How does a small protein grip a patch that is mostly grease, but has arginines alongside it? That was the problem posed by this site on a rhodanese-related sulfurtransferase from Verrucomicrobiota, where leucines, phenylalanines and tryptophans came together from the N-terminal helix, a later helical stretch and nearby loops. Every structure and binding effect described here was computed, and none was measured.

Target sequence: MNAALRALARGFMRVCFPQVRQLPAAQLAAWLADHSRPQPLLLDVRQPEEFAVSHLAGARRVDFSSRAKDVLAGVPPEQSIVCYCAAGWRSSLMARRLTRAGHWEVFNLEGSIFDWASEGRPLEHDGQPAHEVHPFNWLGRLLLPRKVRASVASLRH

Starting minibinder, 65 residues: MVKILAYLKAKVDGKIFYFVAAEKPNGDEFRAVADENTKYSAYSDSGYVADEDVEEAIRLVKELD

A model of the two together, with the target as the first chain:
């Protein structure tokens, strides 16, 4: 169920956000490993309680409600940006906002942290390796394999 | 009445899921994923979407087949 449902979610997001550049997890991983390239600014568009469980190394958390001008304050115009959230919904919206505000190169991490974690890719908690991800809501529990799904006290809708 | 912008009906492991993009009468867009039993996750560009709008969208999509 998990992988098939994630694949459907990815396809539906491409239909809903055709203007957003989708970056596959393998391509981001290769980019992060390539020290000869300028590194992207990783924007985590999740809630603080989600970020606290785990996140991509070096990611900056931004509130989903943030305006593009506030997110881009102090960001060089040539800076590549990769947005991610749980499954890709919030971060596709953020990537669209930043692109519409005129920022040069903005991607959404396709499948976001759920695909990243499900593929066994590196995560951090307090600067240490982590393996689990906050599921966000009812749908997130269906999308995340149990092996990477953090236990949380309550879920959002 | 909400307007359906896009939808996908899919069967996964014997369960049916509906993926919906819809527009409220005021022009705000929202997206939802629902199962057969009216459990859903919904999100809008403005952050909030009323249960009534989501339920209407799911009902309309179920009727479209």
């Amino acid at each position: 169920m998990n992988a098939a449902l994630r694949a459907l979610a990815r396809g539906f997001m491409r239909v809903c956000f055709p203007q957003v550049r989708q970056l596959p997890a393998a391509q981001l991983a290769a980019w992060l490993a390539d020290h000869s390239r300028p590194q992207p600014l990783l924007l985590d568009v999740r809630q603080p309680e989600e970020f606290a469980v785990s996140h991509l190394a070096g990611a900056r958390r931004v509130d989903f409600s943030s305006r593009a001008k506030d997110v881009l304050a102090g960001v060089p115009p040539e800076q590549s940006i990769v947005c991610y959230c749980a499954a890709g919904w919030r971060s596709s919206l953020m990537a669209r906002r930043l692109t519409r505000a005129g920022h040069w190169e903005v991607f959404n991490l396709e499948g976001s942290i759920f695909d990243w974690a499900s593929e066994g890719r590196p995560l951090e908690h307090d600067g240490q390796p982590a393996h689990e991800v906050h599921p966000f809501n009812w749908l997130g529990r269906l999308l995340l394999p149990r092996k990477v799904r953090a236990s949380v006290a309550s879920l959002r809708h | 009445m909400v307007k359906i912008l896009a939808y996908l009906k899919a069967k996964v492991d014997g369960k049916i899921f509906y993926f919906v993009a819809a527009e409220k009468p005021n022009g705000d867009e929202f997206r939802a994923v629902a199962d057969e039993n009216t459990k859903y996750s919904a999100y809008s560009d403005s952050g909030y979407v009323a249960d009534e709008d989501v339920e209407e969208a799911i009902r309309l999509v179920k009727e479209l087949d």

The binder laid four β-strands against the site. Strands 1 and 2 mainly covered the target's N-terminal helix, while strands 3 and 4 reached target W89, W138 and L139. Each variant added one mutation to the incumbent, the best design up to that point, and was compared with it.

## Variant 1: Y40→N

Binder Y40, on strand 4, only grazed target W138. Replacing it with asparagine left predicted binding about the same, and the incumbent stayed. N40 brushed target W138 and H157, while binder Y43 lost its packing on target W89. The ring at position 40 was probably contributing little.

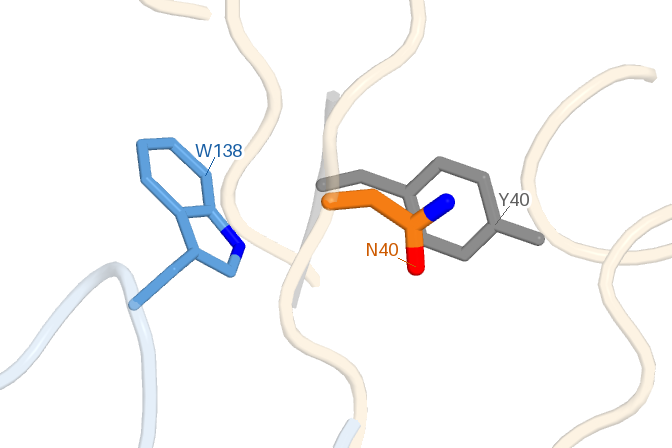
Y40→N beside target W138, with the old side chain in gray, the new one in orange and the target in blue. Dashes in these pictures mark polar contacts in a single prediction; the discussion ignores those that don't recur across predictions.

## Variant 2: D13→K

This mutation reversed the charge of a binder loop residue that lay against target M1 and hydrogen-bonded to its backbone. The predicted effect was neutral, so D13 remained. Lysine kept the packing without the hydrogen bond, suggesting that neither that bond nor the negative charge was essential.

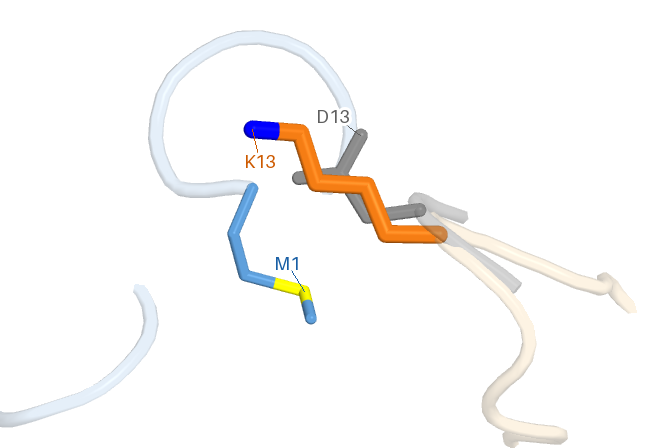
D13→K next to target M1.

## Variant 3: F19→V

On strand 2, binder F19 nestled against L5, L8, A9 and F12 of the target's N-terminal helix. The valine variant was a far poorer predicted binder and was dropped. It could not be placed reliably on the target, so there were no new contacts to interpret. Valine was plausibly too short to fill the space the ring had occupied.

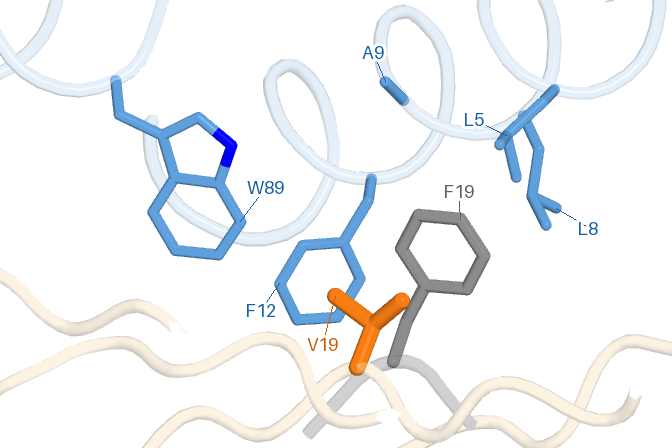
F19→V with target L5, L8, A9, F12 and W89.

## Variant 4: E29→I

Isoleucine replaced a glutamate on binder strand 3 that had no consistent contact with the target. Predicted binding was much stronger, and this variant became the incumbent.

I29 had no consistent contact either, but things shifted on strand 4. The backbone of binder Y40 gained a hydrogen bond to target H157. Binder S41 traded its bond to target N137 and its packing on target L139 for a bond to the L139 backbone, and binder Y43 left target R90 and bonded to N137. Direct contact did not explain the gain. Since β-branched residues favor strands, isoleucine may have steadied the sheet.

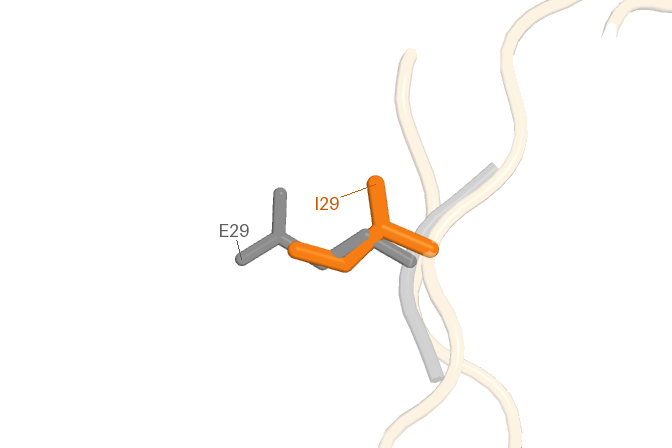
E29→I, with no target residue near enough to be drawn.

## Variant 5: D45→S

Binder D45, in a loop, formed a salt bridge with target R96 and leaned on target L93. Serine there was predicted to destabilize the complex severely, and it was rejected. S45 made only glancing contact with target F64 and L93, and binder Y43 lost its bond to target N137. Losing the charge pair was the likeliest cause, and extra packing along strand 4 did not make up for it.

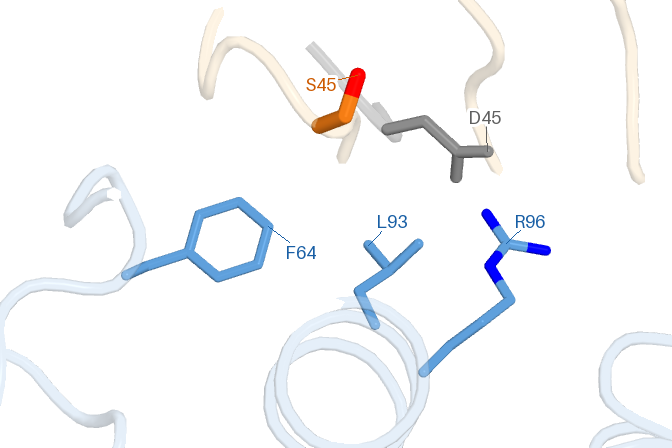
D45→S near target F64, L93 and R96.

## Variant 6: F19→Y

Tyrosine added just a hydroxyl to the binder ring that touched target L5, L8, A9 and F12. The predicted effect was strongly negative, so phenylalanine stayed. Y19 held on to the other helix residues but lost target L5, and binder A6, F17 and R31 each lost some packing. This nonpolar spot probably had neither room nor a good partner for a hydroxyl.

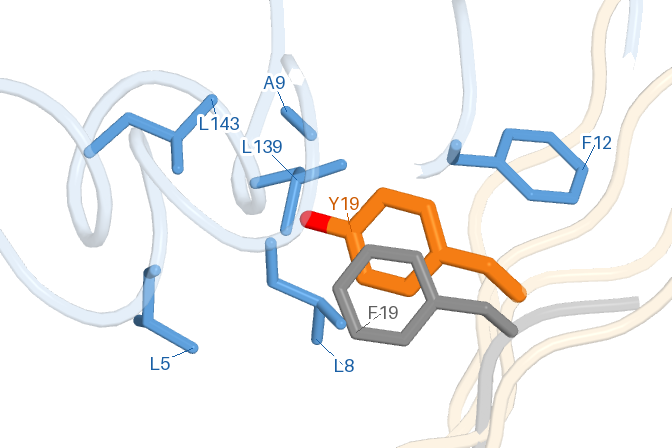
F19→Y among target L5, L8, A9, F12, L139 and L143.

## Variant 7: D13→Y

An aromatic ring took the place of the binder's loop aspartate, which touched target M1 and bonded to its backbone. Predicted binding was weaker, and the incumbent was unchanged. Y13 still rested on M1 but made no hydrogen bond to it. Lysine had given up the same bond harmlessly, so a bulky, less polar side chain in this loop was the more likely problem.

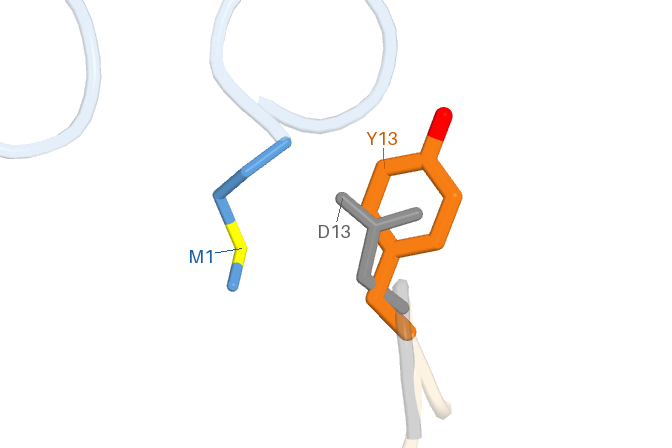
D13→Y alongside target M1.

## Variant 8: F17→Y

Binder F17, on strand 2, spanned target M1, L5 and L142. Making it tyrosine produced a poorer predicted binder, which was set aside. Of those partners, Y17 retained only L5. A hydroxyl is costly to take out of water, and it may have drawn the ring away from its hydrophobic neighbors.

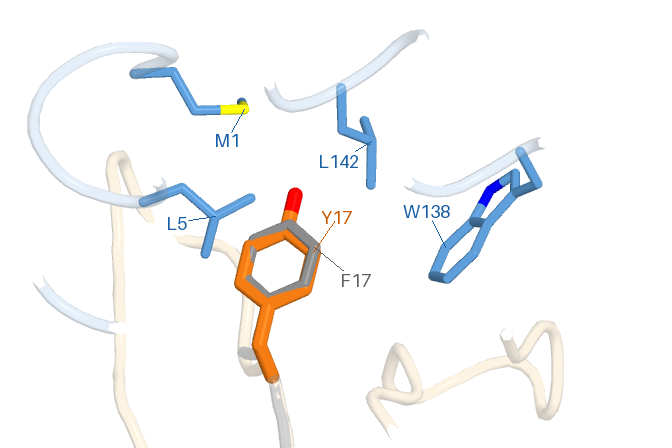
F17→Y with target M1, L5, W138 and L142.

## Variant 9: D45→L

Leucine, similar to aspartate in shape but uncharged, went into the binder position that touched target L93 and paired with target R96. Predicted binding was far weaker, and D45 was retained. L45 preserved the L93 packing but could not form the salt bridge, and binder F19 and R31 lost contacts too. Together with the serine result, this pointed to the carboxylate as the feature that mattered.

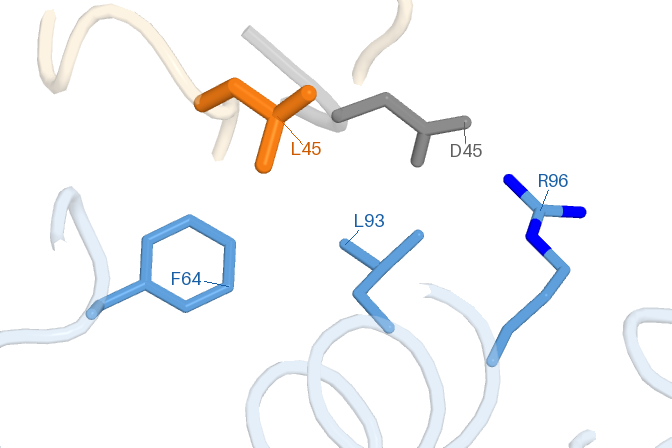
D45→L beside target F64, L93 and R96.

## Variant 10: A6→S

The methyl group of binder A6, on strand 1, sat against target F12. The change to serine was predicted to destabilize the complex and was not kept. S6 still touched F12, and binder S41 even gained contacts, so the contacts alone did not explain the result. A short polar side chain may have been a poor neighbor for the aromatic ring.

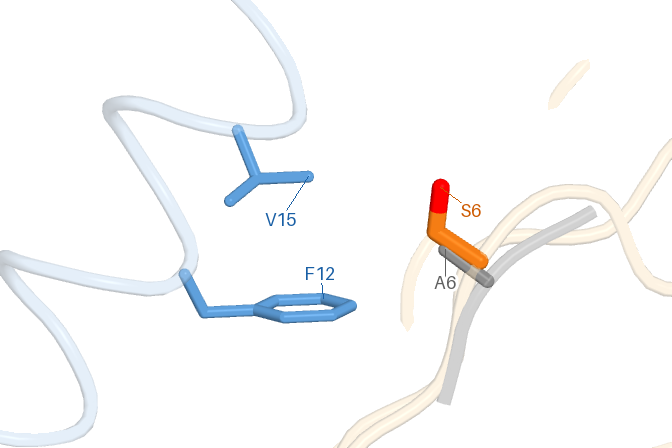
A6→S near target F12 and V15.

## Variant 11: D13→I

Here isoleucine replaced the binder aspartate that packed against target M1 and bonded to its backbone. The result was a much poorer predicted binder, and it was discarded. I13 kept only the packing. Farther away, binder A6 left target F12, and the hydrogen bonds from binder Y40 to target H157 and from binder S41 to target L139 disappeared. With lysine tolerated and tyrosine unfavorable, the loop seemed to prefer hydrophilic residues, and β-branching may have strained it further.

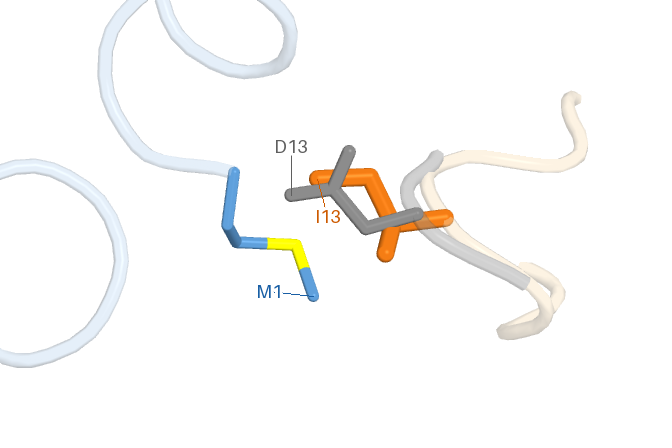
D13→I beside target M1.

## Variant 12: A6→K

Lysine lengthened binder position 6, where alanine had touched only target F12. The predicted effect was positive, and K6 joined I29 in the incumbent. It reached target V15 as well as F12, while binder Y43 exchanged its bond to target N137 for packing on target F64 and R90. Lysine's methylenes probably supplied hydrophobic surface while holding its polar tip out toward water, which serine was too short to do.

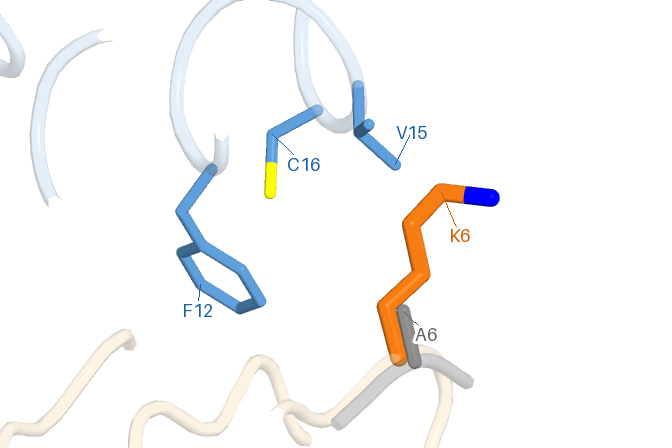
A6→K with target F12, V15 and C16.

## Variant 13: R31→Y

Binder R31, on strand 3, lay against target F17 and W89, and in the starting design it had been close to the like charge of target R96. Tyrosine was predicted to stabilize the complex and was carried forward with K6 and I29. Y31 covered target C16, F17 and W89, and binder S41 and Y43 both bonded to target N137. A ring likely suited this aromatic cluster better, and relief of charge repulsion may also have helped.

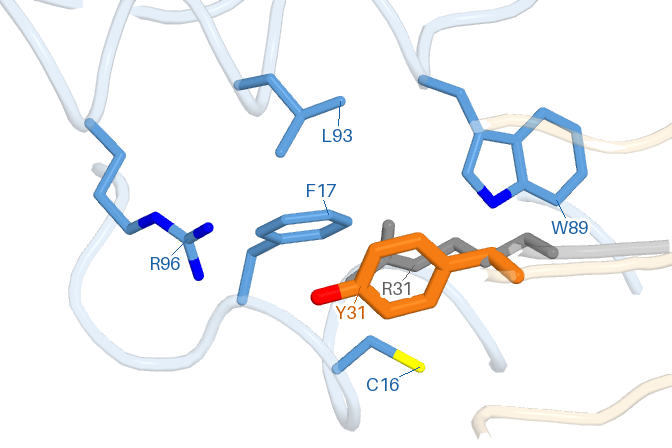
R31→Y among target C16, F17, W89, L93 and R96.

## Variant 14: K6→R

In the new incumbent, binder K6 stretched across target F12, V15 and C16. Swapping in arginine made no appreciable difference to predicted binding, so lysine stayed. R6 touched F12 and V15 but not C16. Either long side chain with a charged tip appeared to serve.

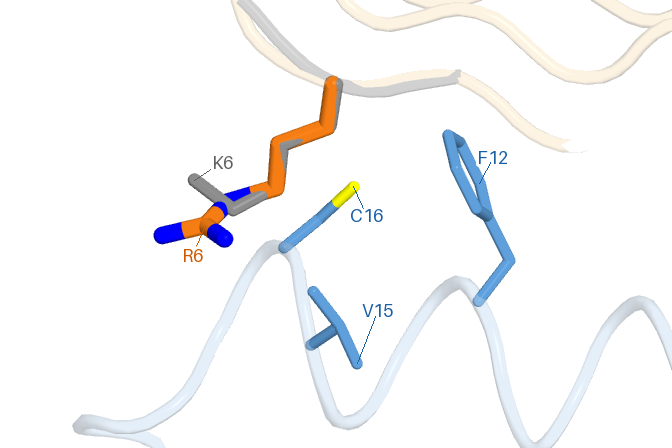
K6→R next to target F12, V15 and C16.

## Variant 15: F19→L

Leucine kept binder position 19 hydrophobic but removed the ring that met target L5, L8, A9 and F12. Predicted binding weakened, and the incumbent stood. L19 reached only target A9 and F12, and binder A10 lost touch with target L8. Hydrophobicity alone seemed insufficient without phenylalanine's reach and flat shape.

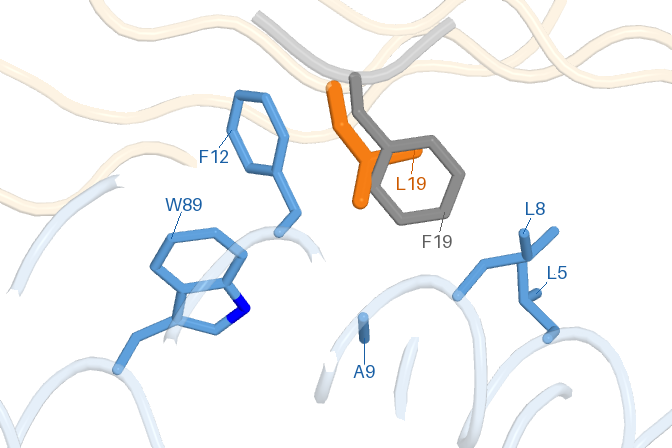
F19→L with target L5, L8, A9, F12 and W89.

## Variant 16: A10→G

Glycine removed the methyl group that binder A10, on strand 1, set against target L8. This was about as good a predicted binder as the incumbent, which kept its alanine. G10 hardly reached that leucine, while binder V12 picked up target A4. The methyl probably added little, or the new contact offset its loss.

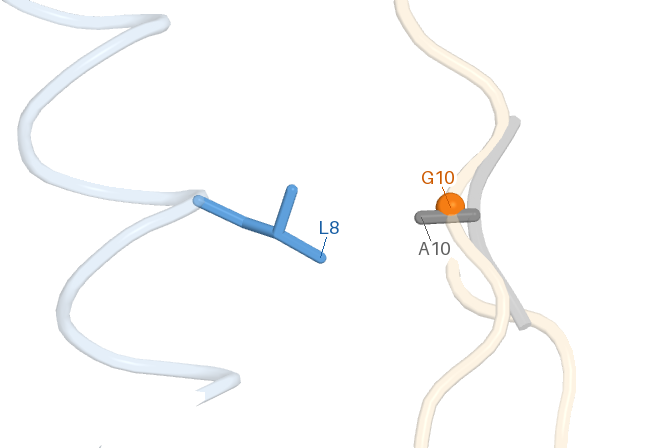
A10→G opposite target L8.

## Variant 17: V33→Y

Binder V33, on strand 3, was tucked against target W89 and L139. Enlarging it to tyrosine had a negative predicted effect, so valine remained. Y33 touched L139 but not W89, and binder F19 lost target L5. The larger side chain probably fitted badly and disturbed the packing around it.

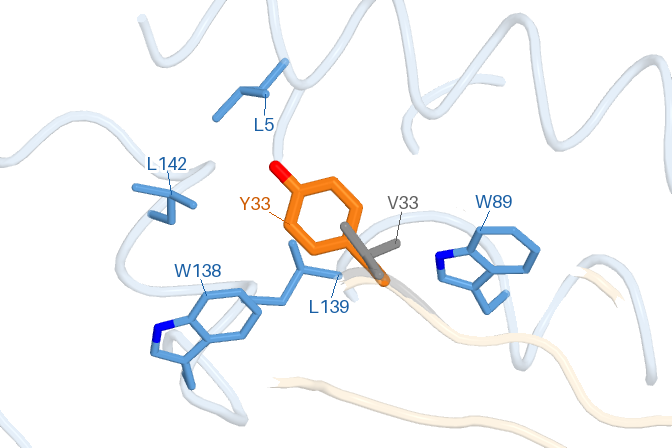
V33→Y among target L5, W89, W138, L139 and L142.

## Variant 18: A10→F

This mutation put a phenyl ring on the binder alanine facing target L8. It was predicted to destabilize the complex greatly and was rejected. F10 touched target L5 as well as L8, but binder F19 lost target L5, binder F17 lost target M1, and binder K6 lost target C16. New hydrogen bonds elsewhere did not compensate. Since glycine had been tolerated, the likely fault was bulk that wedged the helix away from its other partners.

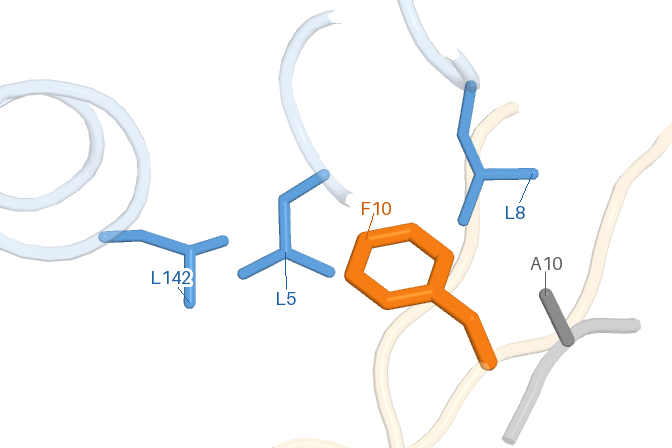
A10→F near target L5, L8 and L142.

## Variant 19: F19→V

Valine was tried again, now in a binder carrying K6, I29 and Y31, where F19 still contacted target L5, L8, A9 and F12. Predicted binding was once more far weaker, and the incumbent was kept. No trustworthy bound arrangement emerged, suggesting that the gains elsewhere had not made the ring dispensable.

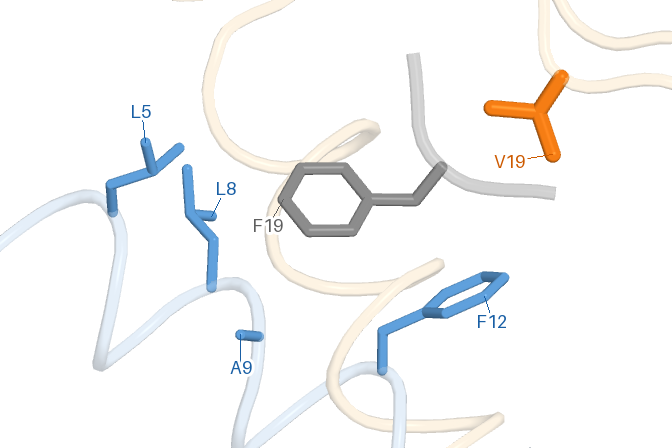
F19→V laid onto the earlier design's pose, with target L5, L8, A9 and F12.

## The final design

The best design combined A6→K, E29→I and R31→Y. It was a far better predicted binder than the start, with a confidently modelled interface.

Final sequence: MVKILKYLKAKVDGKIFYFVAAEKPNGDIFYAVADENTKYSAYSDSGYVADEDVEEAIRLVKELD

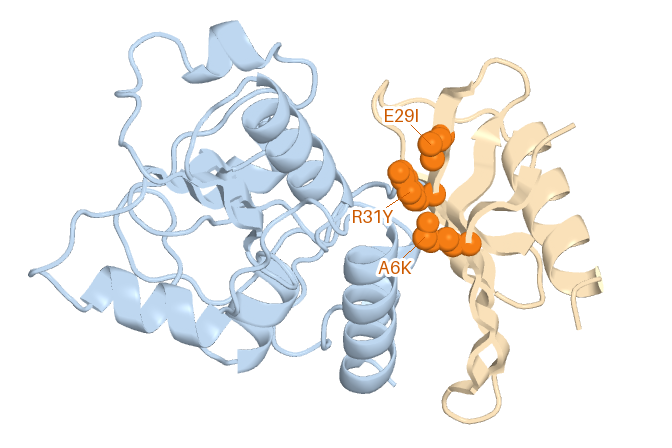
The whole final complex, with the target in pale blue, the binder in pale orange and the side chains that differ from the start as orange spheres.

## What this target wanted

Against the target's N-terminal helix, the predictions favored phenylalanine at binder position 19, where every replacement was unfavorable, and phenylalanine over tyrosine at 17. Binder position 10 needed to stay small, while 6 did best with a long lysine or arginine lying across target F12 and V15. Around target W89, the preferred binder residues were tyrosine at 31 and a compact valine at 33.

Among the binder's polar positions, the predictions favored aspartate at 45 near the target's arginines. Its salt bridge was to R96 in earlier models and to R97 in the final one. Binder S41, Y43 and the backbone at 40 supplied hydrogen bonds, though 41 and 43 were never varied. Loop position 13 accepted either charge, and isoleucine was strongly favored over glutamate at 29 despite having no steady contact.

The changes to avoid in the binder, by these predictions, were added hydroxyls at 6, 17 and 19, smaller side chains at 19, aromatic bulk at 10 and 33, hydrophobic or aromatic residues at 13, and loss of the negative charge at 45.